# Nanobody designs against an acyl carrier protein from Actinomadura viridis

The starting design is a nanobody (VHH) that rests against the acyl carrier protein through all three CDR loops. Structures are computed, and every statement about binding is a prediction drawn from a modeled interface, with nothing measured. Numbering is sequential along each chain and follows no antibody scheme.

Target sequence: MNGTPDGARDLGAQDLGTPDLGTLTAEVERIVTGGEPIDPRRPIGEQAAADSARMVELAIVLEDELGAELPDDADLRTLSVADLLALLP

Starting nanobody: QVQLQESGGGLVQAGGSLRLSCTYSGQTDSMVQLGWFRQAPGKERETVATITIAIDVTQYADAVKGRFTISRDNAKDTVYLEMNSLKPEDTAVYYCASLDVEDTYSGSVNWGQGTQVTVSS

A model of the two together, with the target as the first chain:
């Protein structure tokens, strides 16, 4: 069919204000892996051979589109998507 | 699940200081953020300060910048809020909370019971 996984929903609806981990995971997959799934609880660098250009693009999206405030020395490869969720406003 | 317990609230004169403590326990390996929040009577709960655990990044509400400091003692499983130059508008119930990711689908927020801070003029 198309590239969209069956049964995956980015609903955004939360019972206690639970953050939307699924949406962020999909963005990281799009940018870093070209759509291949990743485990949001494991460091990105353990799951993908993400080159420096893809990691720069991720940092730009996090800061410019998602409003994250990243330290200058942050190495995003050592962080999980779950860690990135904690950096969003 | 993470359990959180606040302490250190009380009554203080304007211009005074307090230090709140929050001890956390349970499934703490899944925590990605810790924070302090507050709710004044008739108002919605608001963020006061947060710390991102993996890289110790702190963030503060504009109303408390320069007056409040969040910190964490890993050895004691405790997060603190040092509150200086307190104002009557800081009067609220203060809550400690954690953002936890335990599965691949969603995160969750665990809340403490709250501690009252009252700042008299």
């Amino acid at each position: 069919m198309n590239g969209t996984p069956d049964g995956a929903r980015d609903l955004g609806a939360q019972d206690l204000g639970t953050p939307d981990l699924g949406t962020l995971t999909a963005e990281v997959e799009r940018i870093v892996t070209g759509g291949e799934p990743i485990d949001p609880r494991r460091p990105i660098g353990e799951q993908a051979a993400a080159d420096s250009a893809r990691m720069v693009e991720l940092a730009i999206v996090l800061e410019d589109e998602l409003g994250a405030e990243l330290p200058d020395d942050a190495d995003l490869r050592t962080l999980s998507v779950a860690d990135l969720l904690a950096l969003l406003p | 699940q993470v359990q959180l317990q606040e302490s250190g609230g009380g009554l203080v004169q304007a211009g005074g200081s307090l230090r709140l403590s929050c001890t956390y326990s349970g499934q703490t390996d899944s925590m990605v953020q810790l924070g302090w929040f507050r709710q004044a009577p008739g108002k919605e709960r608001e963020t006061v300060a947060t710390i991102t655990i993996a890289i110790d990044v702190t963030q503060y509400a504009d109303a408390v910048k320069g007056r409040f400091t969040i910190s964490r003692d890993n050895a004691k499983d405790t997060v603190y809020l040092e509150m200086n130059s307190l104002k009557p508008e800081d009067t609220a119930v203060y809550y400690c909370a954690s953002l936890d990711v335990e599965d691949t689908y969603s995160g969750s927020v665990n809340w403490g019971q709250g501690t009252q801070v009252t700042v008299s003029s």

CDR1 and CDR2 cover the target's helical residues A82, D83, A86 and L87 and reach its loop residues P71 and L79. CDR3 meets target L85, L21, P40 and R41. Contacts are mostly nonpolar, with hydrogen bonds from binder Q33 to the backbone of target A86 and from the backbone of binder E102 to target R41.

All mutations are in the nanobody. Each design is built on and compared with the template, the best design up to that point.

## Design 1: V32F, T52W, E102Y

V32 in CDR1 lies against target A82 and A86, T52 in CDR2 against target A86 and L87, and E102 in CDR3 bonds through its backbone to target R41. Predicted binding is far weaker. No reliable pose emerges, so contacts cannot explain the result, though aromatic rings at 32 and 52 may crowd the helix.

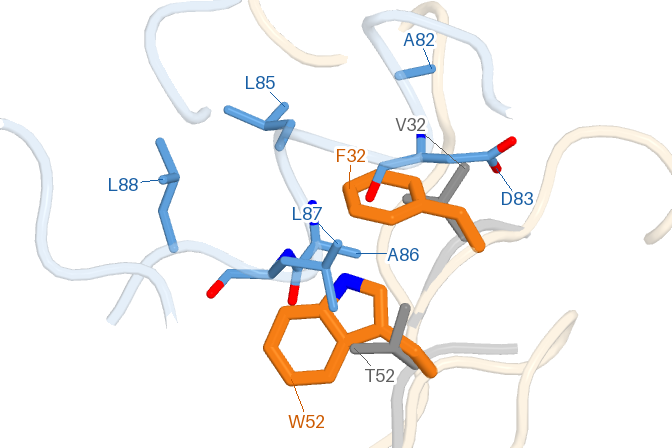
V32F and T52W are laid onto the earlier pose near target A82, A86 and L87, with old side chains gray, new ones orange and target residues blue. Throughout, dashed lines are the polar contacts of just the one model drawn; some don't hold up in repeat predictions, and the text doesn't count them.

## Design 2: V32I, Q33K, G107A

V32 sits on target A82 and A86, its neighbor Q33 bonds to the target A86 backbone, and G107 in CDR3 grazes target L21. The design comes out ahead in the prediction and becomes the template.

I32 extends to target L85, K33 adds a bond to the target L88 backbone, and A107 brushes target L85. The pose moves, pairing the backbones of binder Y105 and target G22. Fuller helix coverage and added hydrogen bonding probably help, though no mutation is isolated.

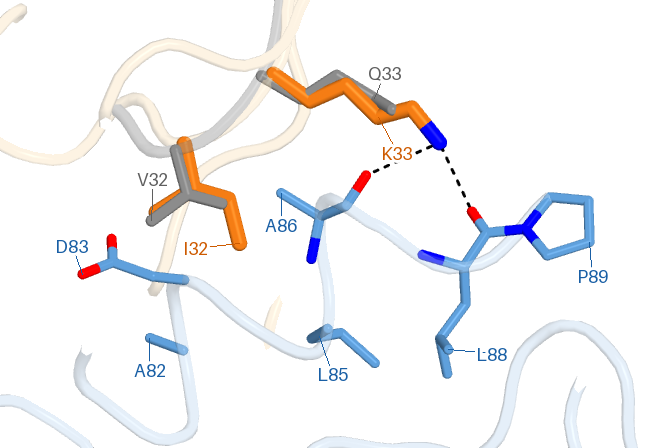
V32I and Q33K are shown with target A82, L85, A86 and L88.

## Design 3: V57F

V57 in CDR2 rests on target P71 and L87. Predicted binding is stronger, and F57 is carried forward.

The ring keeps both contacts and reaches target E69. Binder T52 gains a bond to the target A86 backbone, while binder I55 leaves target L79. A broad nonpolar face likely covers this proline and leucine surface better than valine does.

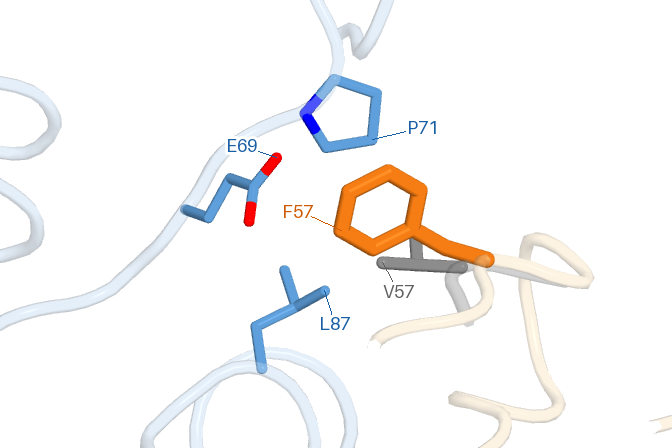
V57F is shown with target E69, P71 and L87.

## Design 4: L99G, S106A, S108K

In CDR3, L99 contacts target L85, while S106 and S108 only skim target L21 and D10, respectively. The result is a large predicted loss.

G99 and K108 make no lasting contact, A106 remains marginal, and binder Y105 loses its bond to target G22. Replacing leucine with glycine may remove packing and loosen the loop.

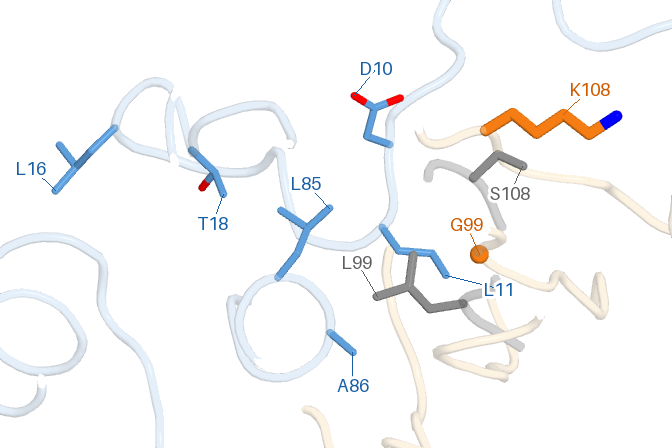
L99G and S108K are shown with target D10, L11 and L85.

## Design 5: F57G, S106F

F57 spans target E69, P71 and L87, and S106 just reaches target L21. This design is a much poorer predicted binder.

G57 gives up the patch, and F106 still only grazes target L21. The pose shifts, taking binder Y105 off target T25 and P40. Losing the ring at 57 is a plausible cause, consistent with design 3.

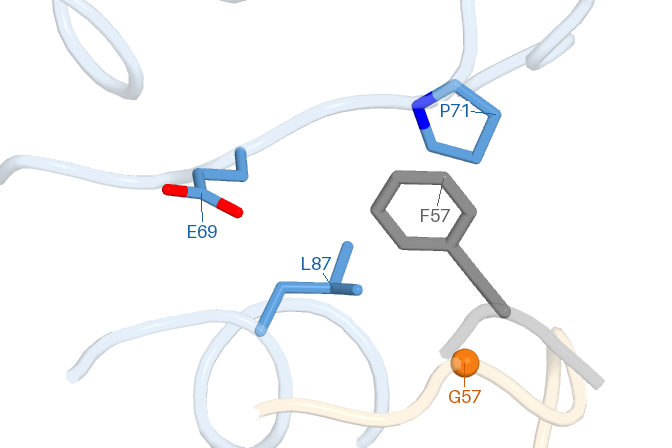
F57G is shown with target E69, P71 and L87.

## Design 6: I55L, F57Y, L99Y

I55 in CDR2 touches target P71 alongside F57, and L99 lies against target L85. The design falls far behind in the prediction.

L55 adds target L79 and L87, and Y57 hydrogen-bonds to target E69. However, Y99 finds no steady partner, and the shifted pose breaks the bonds from binder T52 and Y105 to the target backbone. These losses apparently outweigh the local gains.

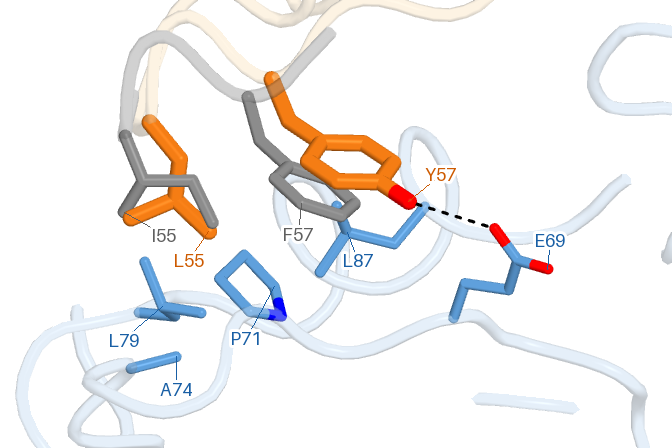
F57Y and I55L are shown with target E69, P71, L79 and L87.

## Design 7: A107P

A107 lightly touches target L21 and L85. With proline there, the nanobody is predicted to bind much worse.

P107 packs against both leucines, and the pose shifts to give a salt bridge between binder D103 and target R41. Yet binder K33, L99 and T104 lose their links to target L88, L85 and P40, respectively. Proline's bulk or rigid backbone probably forces a less favorable fit.

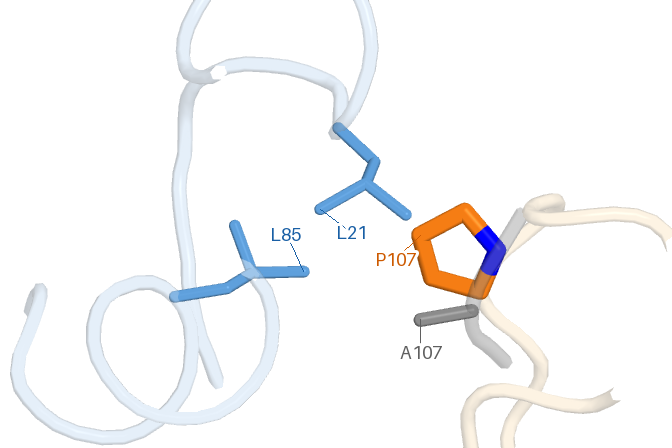
A107P is shown with target L21 and L85.

## Design 8: T52V, E102V, S108E

T52 contacts target A86 and L87 and bonds to the former's backbone. E102 has no steady contact in this template, and S108 grazes target D10. The outcome is a predicted gain, making this the new template.

V52 retains the packing without the hydrogen bond, and neither V102 nor E108 engages the target. Valine may suit the nonpolar helix face, but the contacts do not explain the gain.

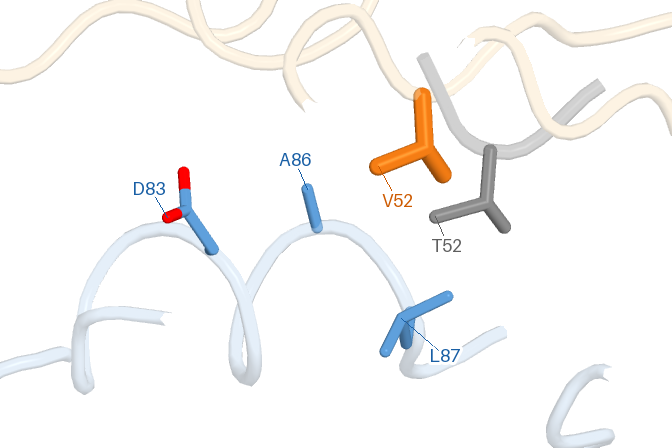
T52V is shown with target D83, A86 and L87.

## Design 9: S30Q, A54Y, A107V

S30 in CDR1 has no lasting contact, A54 in CDR2 rests on target D83, and A107 brushes target L85. Predicted binding is much weaker.

Q30 skims target R41, Y54 stays on target D83, and V107 presses against target L21 and L85. The nanobody shifts toward target D10 and L11, losing the bond between binder Y105 and target G22. As with proline, extra bulk at 107 may displace CDR3.

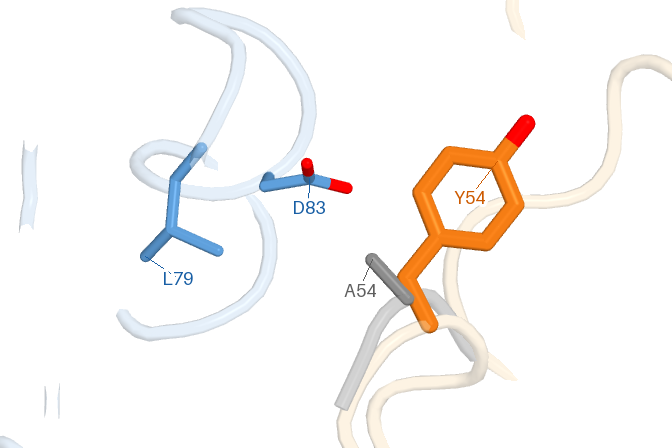
A54Y is shown with target L79 and D83.

## Design 10: D103M, T104F, V109L

In CDR3, D103 grazes target L21, T104 sits on target P40, and V109 makes no steady contact. The design comes out behind in the prediction.

The pose moves and L109 reaches target L11, but M103 disengages and F104 only skims target L21 and P40. Looser packing on that proline may contribute.

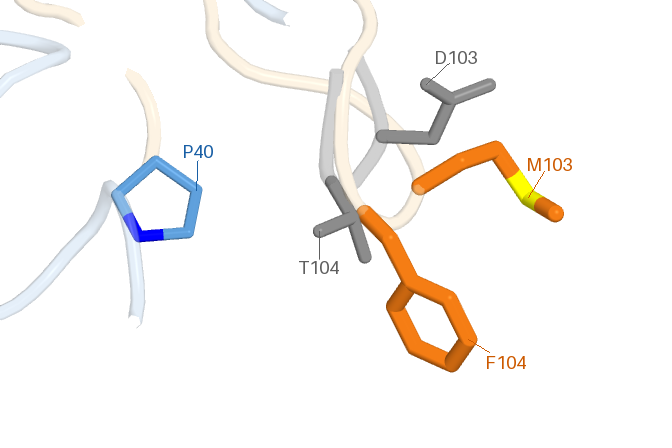
T104F and D103M are shown with target P40.

## Design 11: L99F, Y105G

L99 contacts target L85. Y105 lies across target G22, T25 and P40 and shares a backbone hydrogen bond with the glycine. A large predicted loss follows.

F99 makes no lasting contact, and G105 merely brushes target L21. Glycine could form the same backbone bond, so its disappearance suggests that the tyrosine ring helps position the loop, although L99F may also disturb it.

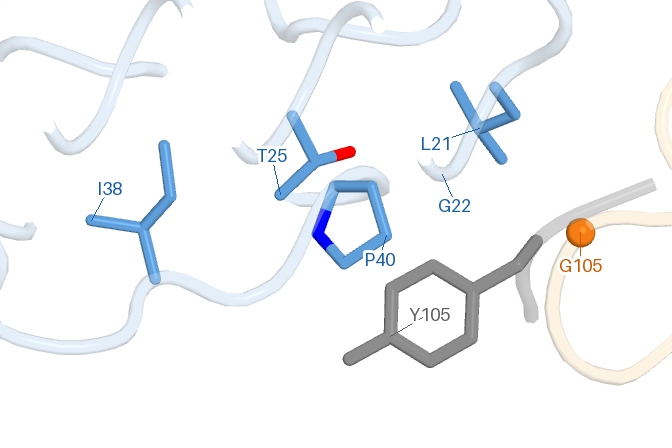
Y105G is shown with target L21, G22, T25 and P40.

## Design 12: F57K, T104G

F57 covers target E69, P71 and L87, and T104 contacts target P40. The design is predicted to bind far worse.

K57 forms a salt bridge with target E69 but abandons the proline and leucine, while G104 hardly reaches the target in the shifted pose. An exposed charge pair probably cannot replace the lost nonpolar packing.

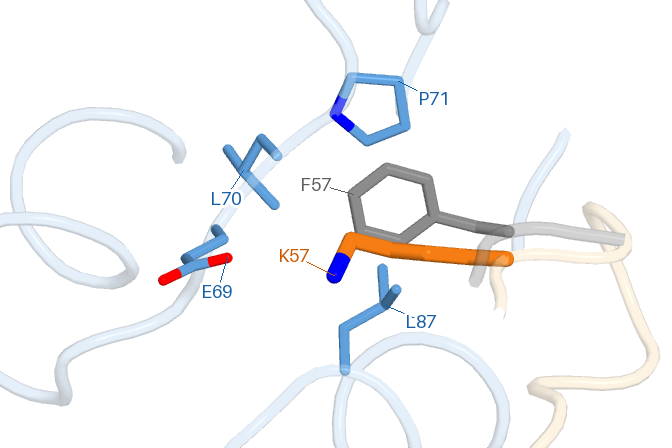
F57K is shown with target E69, P71 and L87.

## Design 13: A107W

A107 makes only light contact with target L85. Tryptophan gives a much poorer predicted binder.

W107 reaches target T4, P5, A8 and A13 as well as L85. The pose moves, breaking the bonds from binder K33 to target L88 and from binder Y105 to target G22. The ring likely does not fit the original arrangement, and contacts with the presumably flexible N-terminal segment seem poor compensation.

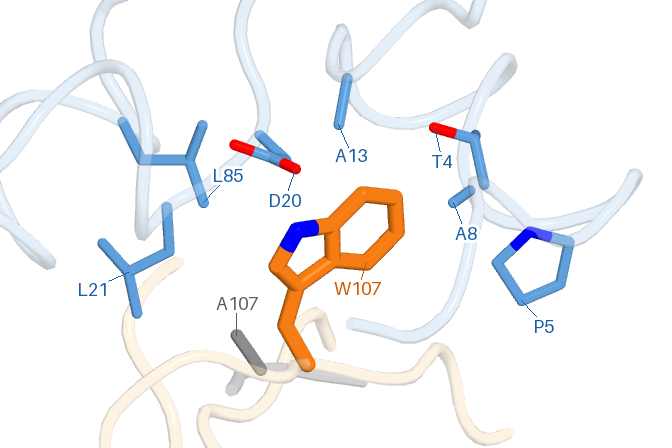
A107W is shown with target T4, P5, A8, A13 and L85.

## Design 14: A54D, V101I

A54 rests on target D83, and V101 in CDR3 contacts target L21 and R41. Predicted binding is weaker.

I101 adds target A82, but D54 puts a negative charge beside target D83, and binder I55 slips off target P71 as the pose shifts. Repulsion between the aspartates is a plausible contributor.

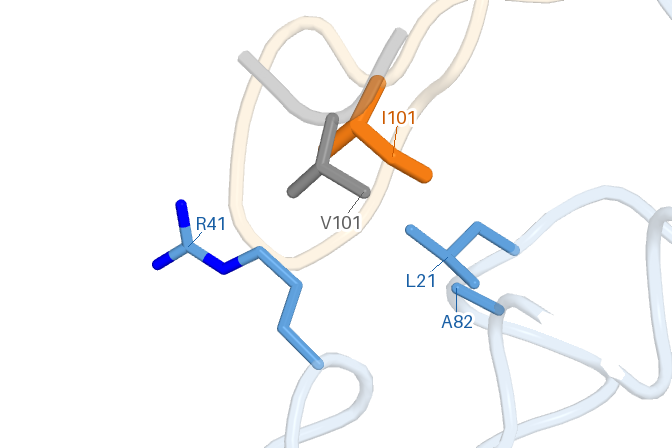
V101I is shown with target L21, R41 and A82.

## Design 15: A54L, Y105I, V109L

A54 touches target D83, Y105 covers target G22, T25 and P40, and V109 has no steady partner. The design ends up far behind in the prediction.

In a shifted pose, L54 stays on target D83 and L109 meets target D15. I105 keeps the backbone bond to target G22 but misses target T25 and P40, and binder V101 leaves target L21. The tyrosine's reach may matter beyond that bond.

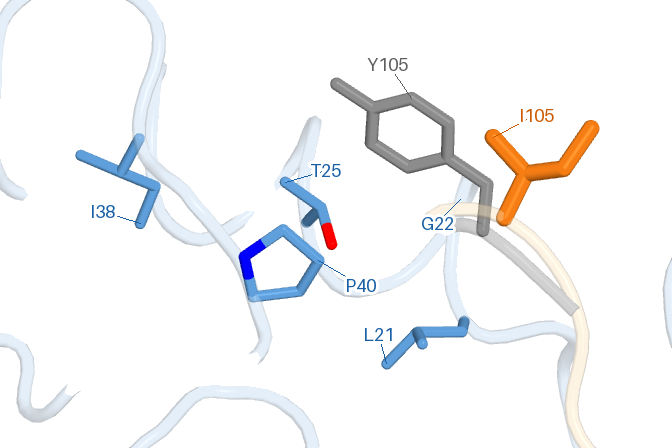
Y105I is shown with target G22, T25 and P40.

## Design 16: D29F, I32V

In CDR1, D29 has no lasting contact, while I32 spans target A82, L85 and A86. The pair brings a large predicted loss.

The pose changes, F29 only grazes target R41, and V32 no longer reaches target L85. Together with design 2, this suggests that isoleucine fills the site better, though D29F may share responsibility.

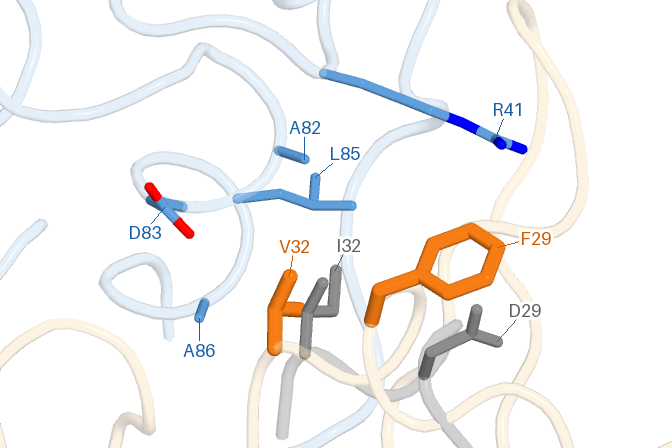
I32V and D29F are shown with target R41, A82, L85 and A86.

## Design 17: T104D, V109T

T104 lies on target P40, and V109 makes no steady contact. The design is a better predicted binder, and both mutations are kept.

D104 stays on target P40 despite the nearby like charge of target D39, and T109 packs against target D10 and L11. As the pose shifts, binder L99 leaves target L85 and binder Y105 gains a backbone bond to target L21. The new contacts may outweigh the repulsion, but neither mutation is isolated.

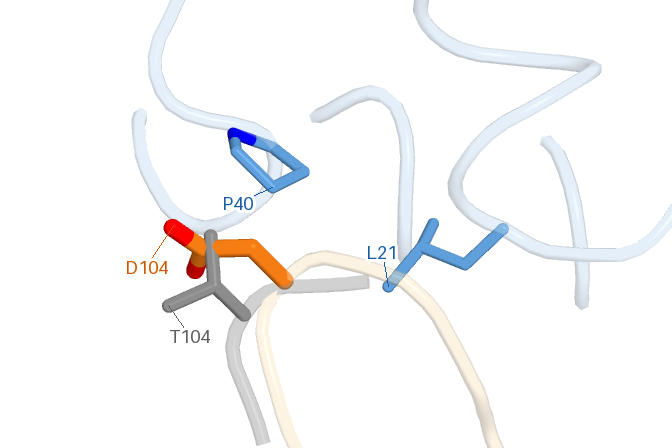
T104D is shown with target L21 and P40.

## The final design

Design 17 is the best overall, with a confidently modeled interface and much stronger predicted binding than the start. It carries V32I, Q33K, T52V, V57F, E102V, T104D, G107A, S108E and V109T.

Final nanobody: QVQLQESGGGLVQAGGSLRLSCTYSGQTDSMIKLGWFRQAPGKERETVATIVIAIDFTQYADAVKGRFTISRDNAKDTVYLEMNSLKPEDTAVYYCASLDVVDDYSAETNWGQGTQVTVSS

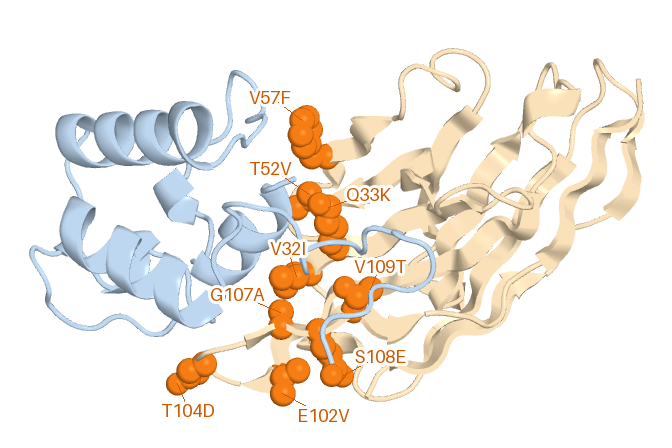
The final complex is shown with the target pale blue, the binder pale orange and side chains that differ from the start as orange spheres.

## What the predictions favor

The predictions favor close nonpolar packing on the target's A82 to L87 helix, from binder I32 and V52, with binder K33 bonding to the backbone of target A86 and L88. Binder position 57 favors phenylalanine over target P71 and L87, the one gain traced to a single mutation.

In CDR3, the favored arrangement has Y105 pairing with the backbone of target L21 and G22, V101 against target L21 and R41, and a compact side chain at 104 on target P40. Binder L99 and T109, with framework F37 and W111, cover the target's D10 and L11 patch. Every design replacing L99, Y105 or A54 is predicted to bind worse, although each also carries other mutations.

The clearest thing to avoid is a residue larger than alanine at binder position 107. More tentatively, the predictions disfavor aromatic rings at binder 32, 52 and 99, glycine in place of packing side chains, and an acid facing target D83. New contacts, even salt bridges, often accompany a predicted loss when they come at the expense of existing packing and backbone hydrogen bonds.